Side-chain replacements in a nanobody against an Acidimicrobiales transcriptional repressor

The target is a transcriptional repressor from Acidimicrobiales: MSGHPDHLDASAILARLRIDGARVTASRVAVVEELVGSPTHHLTASELLESLRVHRPGFQESTVYRTLDRLVEVGAVTRIEVDGGPAVFHLASAAHHHVVCERCGRVVGVPASLLDAVAARLRRDHGFELRADAVTLPGRCVDCETEHPADVGGHGAGG

The starting nanobody, numbered sequentially along its chain: QVQLQESGGGLVQAGGSLRLSCAVSGSSLSGYIMDWYRQAPGKQRELVASLYRGGTTRYADSVKGRFTITRDNAKNTVYLQMNSLKPEDTAVYYCHAIEDVDDDEDDAEQYWGQGTQVTVSS

Modelled complex:
Amino acid sequence: MSGHPDHLDASAILARLRIDGARVTASRVAVVEELVGSPTHHLTASELLESLRVHRPGFQESTVYRTLDRLVEVGAVTRIEVDGGPAVFHLASAAHHHVVCERCGRVVGVPASLLDAVAARLRRDHGFELRADAVTLPGRCVDCETEHPADVGGHGAGG
Amino acid sequence: QVQLQESGGGLVQAGGSLRLSCAVSGSSLSGYIMDWYRQAPGKQRELVASLYRGGTTRYADSVKGRFTITRDNAKNTVYLQMNSLKPEDTAVYYCHAIEDVDDDEDDAEQYWGQGTQVTVSS
């Protein structure tokens, strides 16, 4: 039975909001439940709004942005910036981290253990406890680096 | 008392760039959603860009990809970088701050600047 992925459920997310001092309004509950219930757990604000409006036609766009912004603040959601496109909001998962290409928007899931050595060194050497349930690391995928490197301006004849 | 002071407006040719500044005094900007609005003559004031407390941004469709809202917490200042300006961007631009409260609260404190004129000539 694997219908329950390794992410925070709605009640845990709402609890984080309350601990941070946020009021948990019916509108914020709706946003959290819609995000958790989505099949991909990563959406743009527009996609989330469209999904919410299926059942709530007058749902306010500002509520979506305010809620997503607060969810990023409390670590329940990661905001992924994409060059030339809308930000993607990804539900945090303790089982996985993500690497995102800032050029093309490709997202690759990586095992949470990828950062175990980093976390251990932060704790040991700097006294810092890394508390991310999931981390999103920005970069450029190898395809974007090889296709459009800055030092090959005009691109080779193979074009 | 919170006060907002815009600067950086002026006359610029189409295709040019301007950066508007909004200096916040009387409180830290970090407690507010910071917005830029604009109002062209004879038109209603419209939202141009928002910067939410946690760093999330929102833009009007007409300015996406051309305008960027940012902040400098050390200077308590919000910026609007405006690139690839068009004559239709001509307007008075207003800085706006509103408390980041739940949608169900109808008494959020909000503040407006006096506005700065941006004129884009062809």

Every structure here is predicted, and each verdict on binding comes from scoring its interface rather than from measurement.

1. What happens with T57→A, which shortens a side chain in the binder's CDR2 loop? Prediction: the replacement diminishes modelled binding. T57 only grazes target Y65, yet the alanine mutant cannot be placed on the target with confidence. So faint a contact does not explain the loss. The starting design stays.

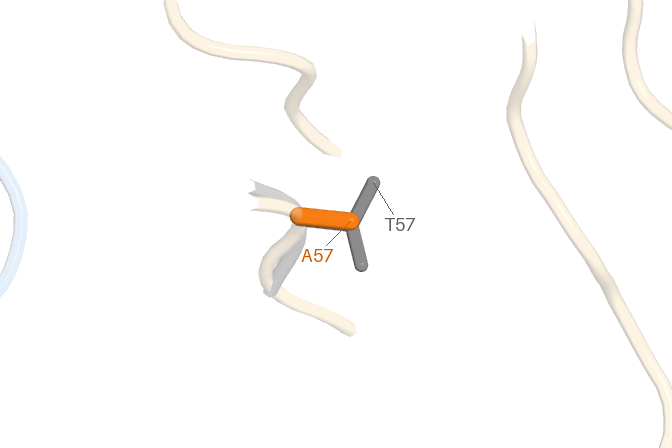
T57→A is shown with the old side chain gray and the new one orange; target residues, blue in the close-ups, are too distant to appear here. Dashes in these pictures mark polar contacts in a single prediction; the discussion ignores those that don't recur across predictions.

2. How does an aromatic ring fare in CDR2, with R53→Y? Prediction: this mutant is inferior to the starting design by the score. Binder R53 makes a backbone hydrogen bond to target D69 and a salt bridge with target E73, although it lies near the like charge of target R70. Tyrosine yields no reliable pose, which suggests that removing the repulsion does not make up for what arginine provides.

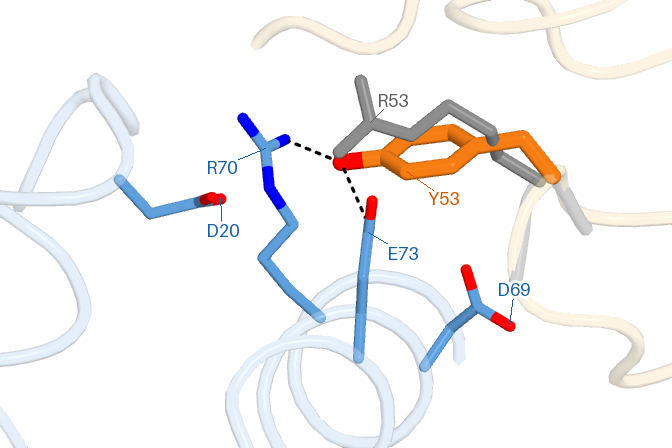
R53→Y is shown with target D20, D69, R70 and E73.

3. What if binder position 57 takes a larger, nonpolar side chain, T57→L? Prediction: the mutant is far superior by the score and becomes the best design so far. Leucine, like threonine, only brushes target Y65, while in CDR3 binder D103 gains packing against target T25. The local contacts do not account for so large a gain; leucine may act indirectly, through the shape of CDR2. L57 is carried forward.

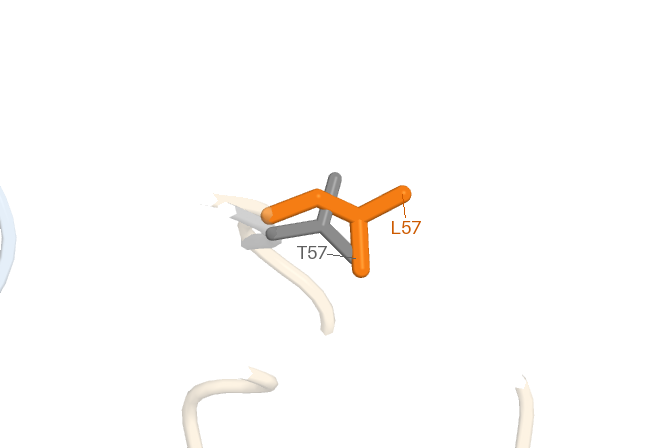
T57→L is shown with no target residue near enough to draw.

4. What does Y52→I do, exchanging a CDR2 ring for a branched chain? Prediction: it sharply diminishes computed binding relative to the best design so far. Binder Y52 rests against Y65, R66 and D69 on a target helix, and the isoleucine mutant has no dependable pose. A broad ring with a polar tip probably covers this surface in a way isoleucine cannot.

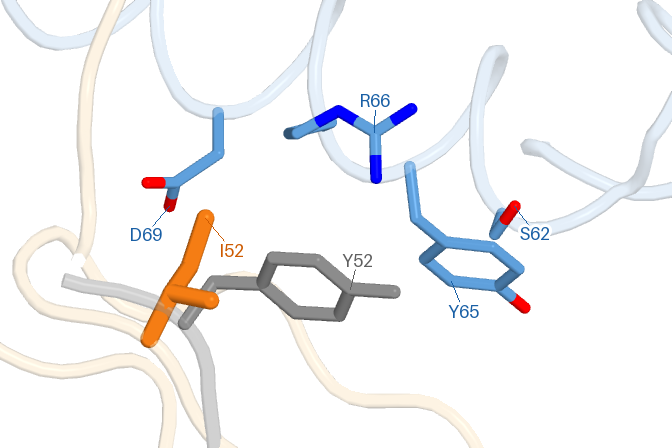
Y52→I is laid onto the earlier design's pose, beside target S62, Y65, R66 and D69.

5. In CDR3, what follows from removing a side chain altogether, with D100→G? Prediction: the score rates this mutant far inferior. Binder D100 sits near target D69, another negative charge, so removing it might seem helpful, but no convincing complex emerges. The contacts leave this unexplained, though glycine may make the loop too flexible.

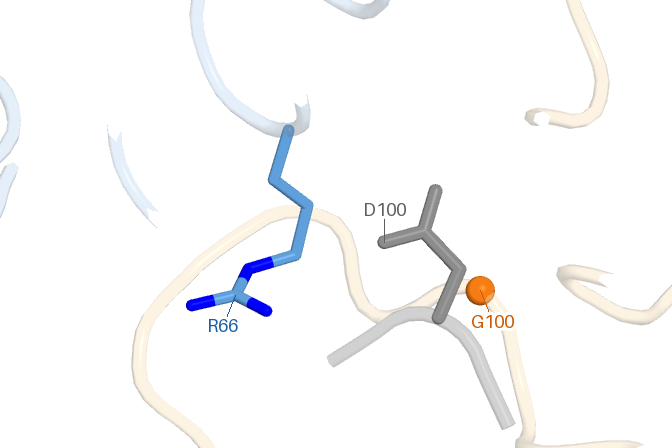
D100→G is overlaid on the earlier design's pose, with target R66.

6. How does the binder respond to D102→Y, an acid traded for a ring? Prediction: a large drop in binding is expected. Binder D102 forms salt bridges with target R28 and R70, packs against target R23 and R28, and hydrogen-bonds to the R23 backbone. With tyrosine, the binder's placement becomes uncertain. This cluster of arginines likely needs a compact negative partner.

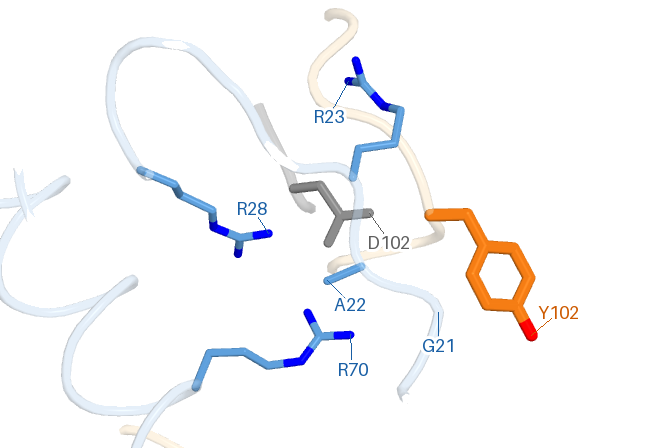
D102→Y is placed on the earlier design's pose, near target R23, R28 and R70.

7. What comes of G54→R, which adds a long, positive side chain to CDR2? Prediction: the mutant is far inferior by the score. Binder G54 hydrogen-bonds through its backbone to target D69 and R79, so the loop runs close to the surface. The arginine mutant gives no trustworthy pose, plausibly because it needs more room than this spot offers.

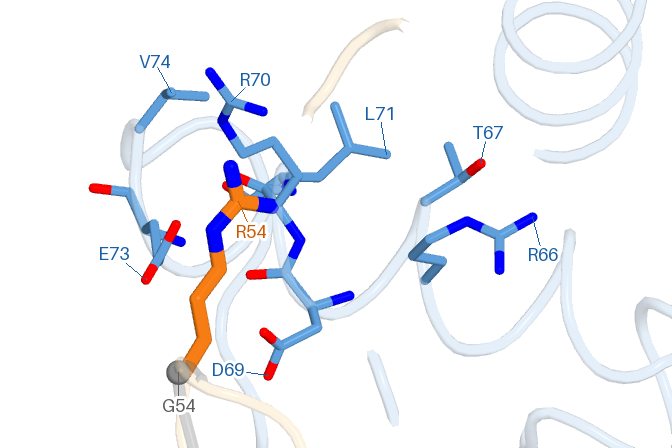
G54→R is superimposed on the earlier design's pose, among target residues including R66, D69, R70 and E73.

8. What about V101→W, placing the largest aromatic side chain in CDR3? Prediction: modelled binding is greatly diminished. Binder V101 makes only glancing contact with target R28 and R66. Aromatic rings can stack against arginines, but this mutant cannot be positioned reliably. Perhaps the fused rings of tryptophan have an unsuitable shape for the site.

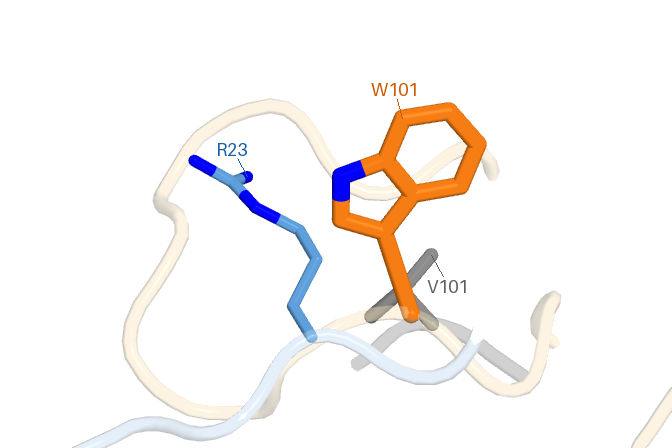
V101→W is shown with target R23.

9. What difference does a single methyl group make, with G54→A? Prediction: the replacement boosts computed binding, giving a new best design so far. Binder A54 keeps the backbone hydrogen bonds to target D69 and R79 and adds packing against target D69 and E73, although binder D103 loses its contact with target T25. A methyl seems to fill a space too small for arginine. A54 is carried forward with L57.

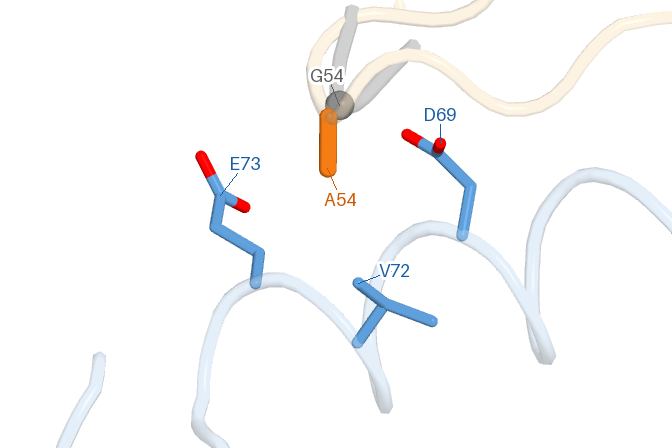
G54→A is shown beside target D69, V72 and E73.

10. With A54 next door, how does R53→F fare? Prediction: by the score, it is inferior to the best design so far. Binder F53 lies against target E73 but lacks arginine's salt bridge to that residue and its backbone hydrogen bond to target D69. Elsewhere, binder D100 gains a salt bridge with target R70, while binder D102 loses its bond to the backbone of target R23. The lost polar contacts apparently outweigh the gains, and R53 stays.

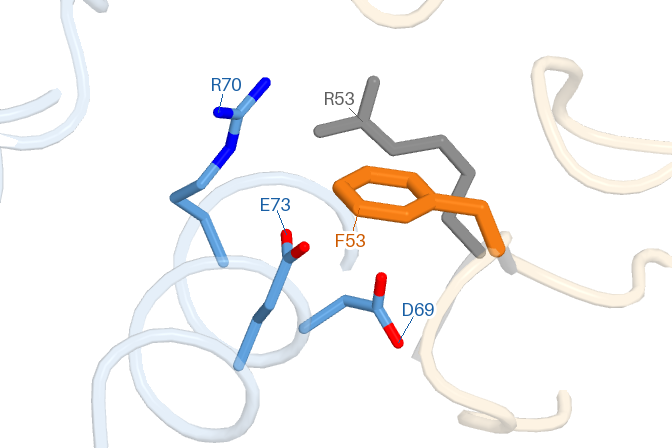
R53→F is shown with target D69, R70 and E73.

11. What does a single ring bearing a hydroxyl do in CDR3, with V101→Y? Prediction: this mutant is superior by the score and becomes the best design so far. Where valine only skims target R28 and R66, binder Y101 makes backbone hydrogen bonds to both and packs against R66. Binder D100 gains salt bridges with target R28 and R70 and is no longer close to target D69, and binder D103 regains its packing against target T25. Unlike tryptophan, tyrosine appears to settle the loop among the arginines. Y101 joins A54 and L57.

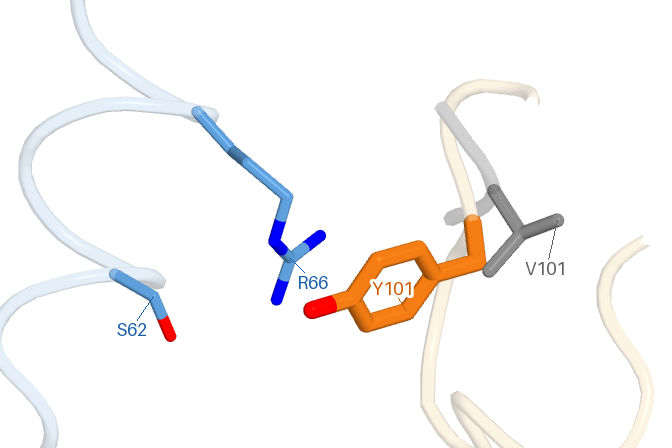
V101→Y is shown next to target S62 and R66.

12. What is the effect of lengthening a CDR3 acid by one carbon, with D103→E? Prediction: computed binding is essentially unchanged. Either binder side chain rests against target T25 and carries the same charge, so this contact seems tolerant of the extra length. The best design so far keeps D103.

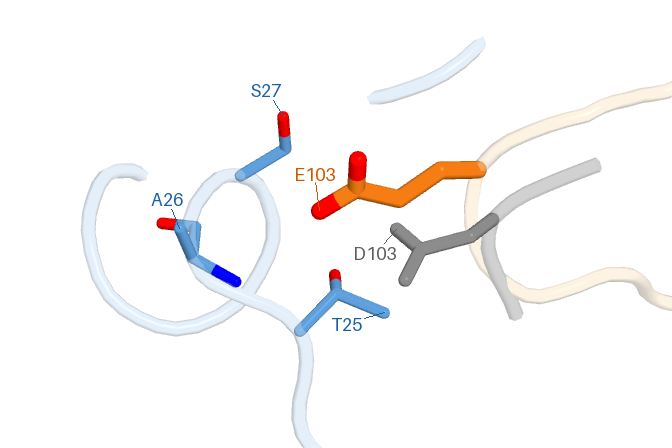
D103→E is shown with target T25, A26 and S27.

13. How does a different ring serve in CDR2, with Y52→H? Prediction: the mutant scores as far inferior. Tyrosine's packing against target Y65, R66 and D69 gives way to a complex that cannot be modelled with confidence. Histidine is smaller and more polar. Taken with the isoleucine mutant, this suggests that neither aromatic nor nonpolar character alone is enough here.

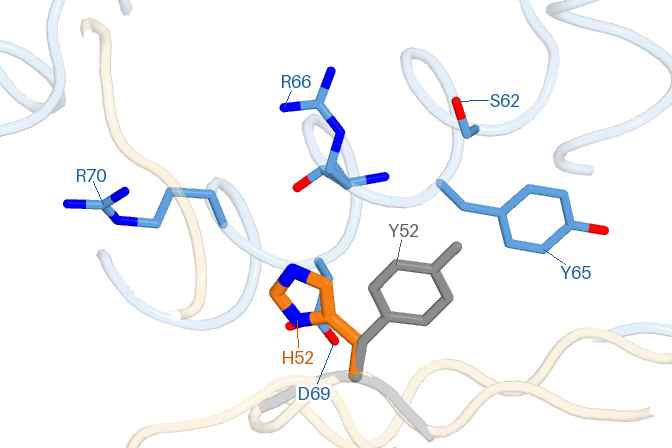
Y52→H is laid onto the earlier design's pose, with target S62, Y65, R66, D69 and R70.

14. What happens when one positive residue stands in for another, with R53→K? Prediction: the mutant is about level with the best design so far by the score. Binder K53 keeps the backbone hydrogen bond to target D69, while both the salt bridge with target E73 and the close approach to target R70 disappear. Those changes may cancel. Since phenylalanine loses the backbone bond and fares worse, that bond may matter more than the salt bridge. R53 is retained.

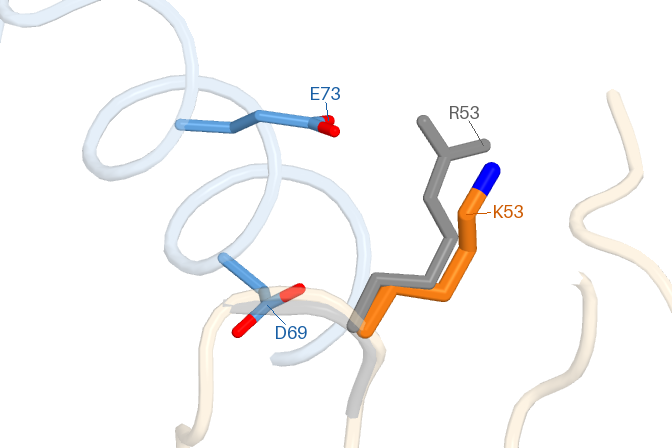
R53→K is shown beside target D69 and E73.

15. What does D100→L do, swapping a CDR3 acid for a nonpolar side chain of similar shape? Prediction: the replacement is expected to diminish binding. Binder D100 now forms salt bridges with target R28, R66 and R70, whereas leucine merely packs against R66. Binder Y101 loses its backbone bond and packing with target R66, and binder D103 leaves target T25. New salt bridges, from binder D103 to target R28 and binder E105 to target R66, apparently fail to compensate. D100 stays.

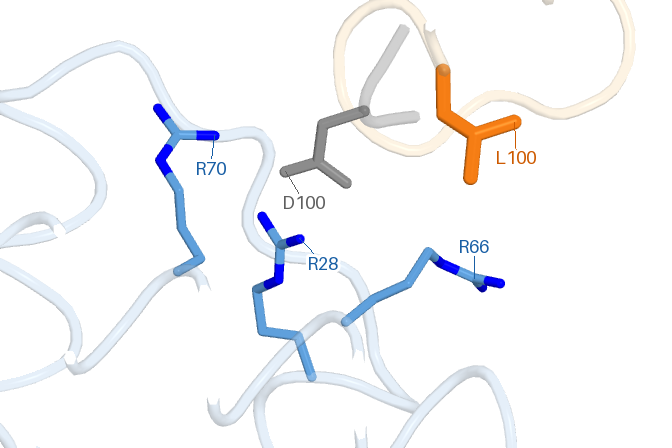
D100→L is shown with target R28, R66 and R70.

The best design overall carries G54→A/T57→L/V101→Y, has a confidently predicted interface, and is far superior to the start by the score: QVQLQESGGGLVQAGGSLRLSCAVSGSSLSGYIMDWYRQAPGKQRELVASLYRAGTLRYADSVKGRFTITRDNAKNTVYLQMNSLKPEDTAVYYCHAIEDYDDDEDDAEQYWGQGTQVTVSS

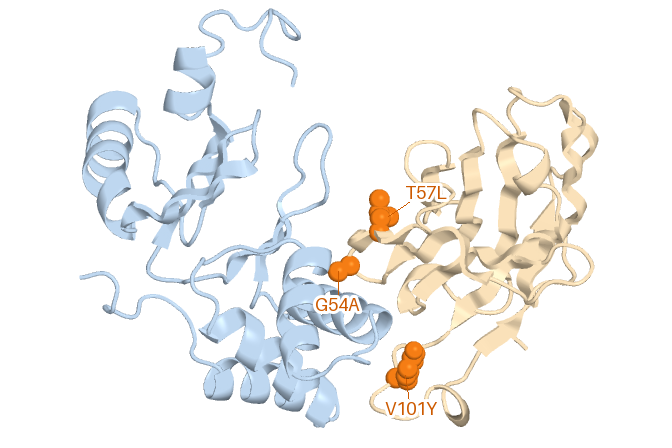
The whole final complex is shown with the target pale blue, the binder pale orange and the side chains of G54→A/T57→L/V101→Y as orange spheres.

What, then, does this target want from a binder? The predictions favor a CDR2 that lies close along the target helix bearing Y65, R66 and D69. Binder Y52 supplies broad packing, the backbone of binder residues 53 to 56 hydrogen-bonds to target D69, binder T56 also reaches target R79 and F89, and binder R58 pairs with target E61. Within that loop, they favor arginine or lysine at 53, a small alanine at 54 and leucine at 57, the last for reasons the contacts do not reveal.

In CDR3, the predictions favor aspartates at 100 and 102, facing the target's cluster of R23, R28, R66 and R70, with a tyrosine between them packing against target R66. Either acid serves at binder position 103. The binder choices they disfavor are isoleucine or histidine at 52, tyrosine or phenylalanine at 53, arginine at 54, alanine at 57, tryptophan at 101, and loss of the negative side chain at 100 or 102.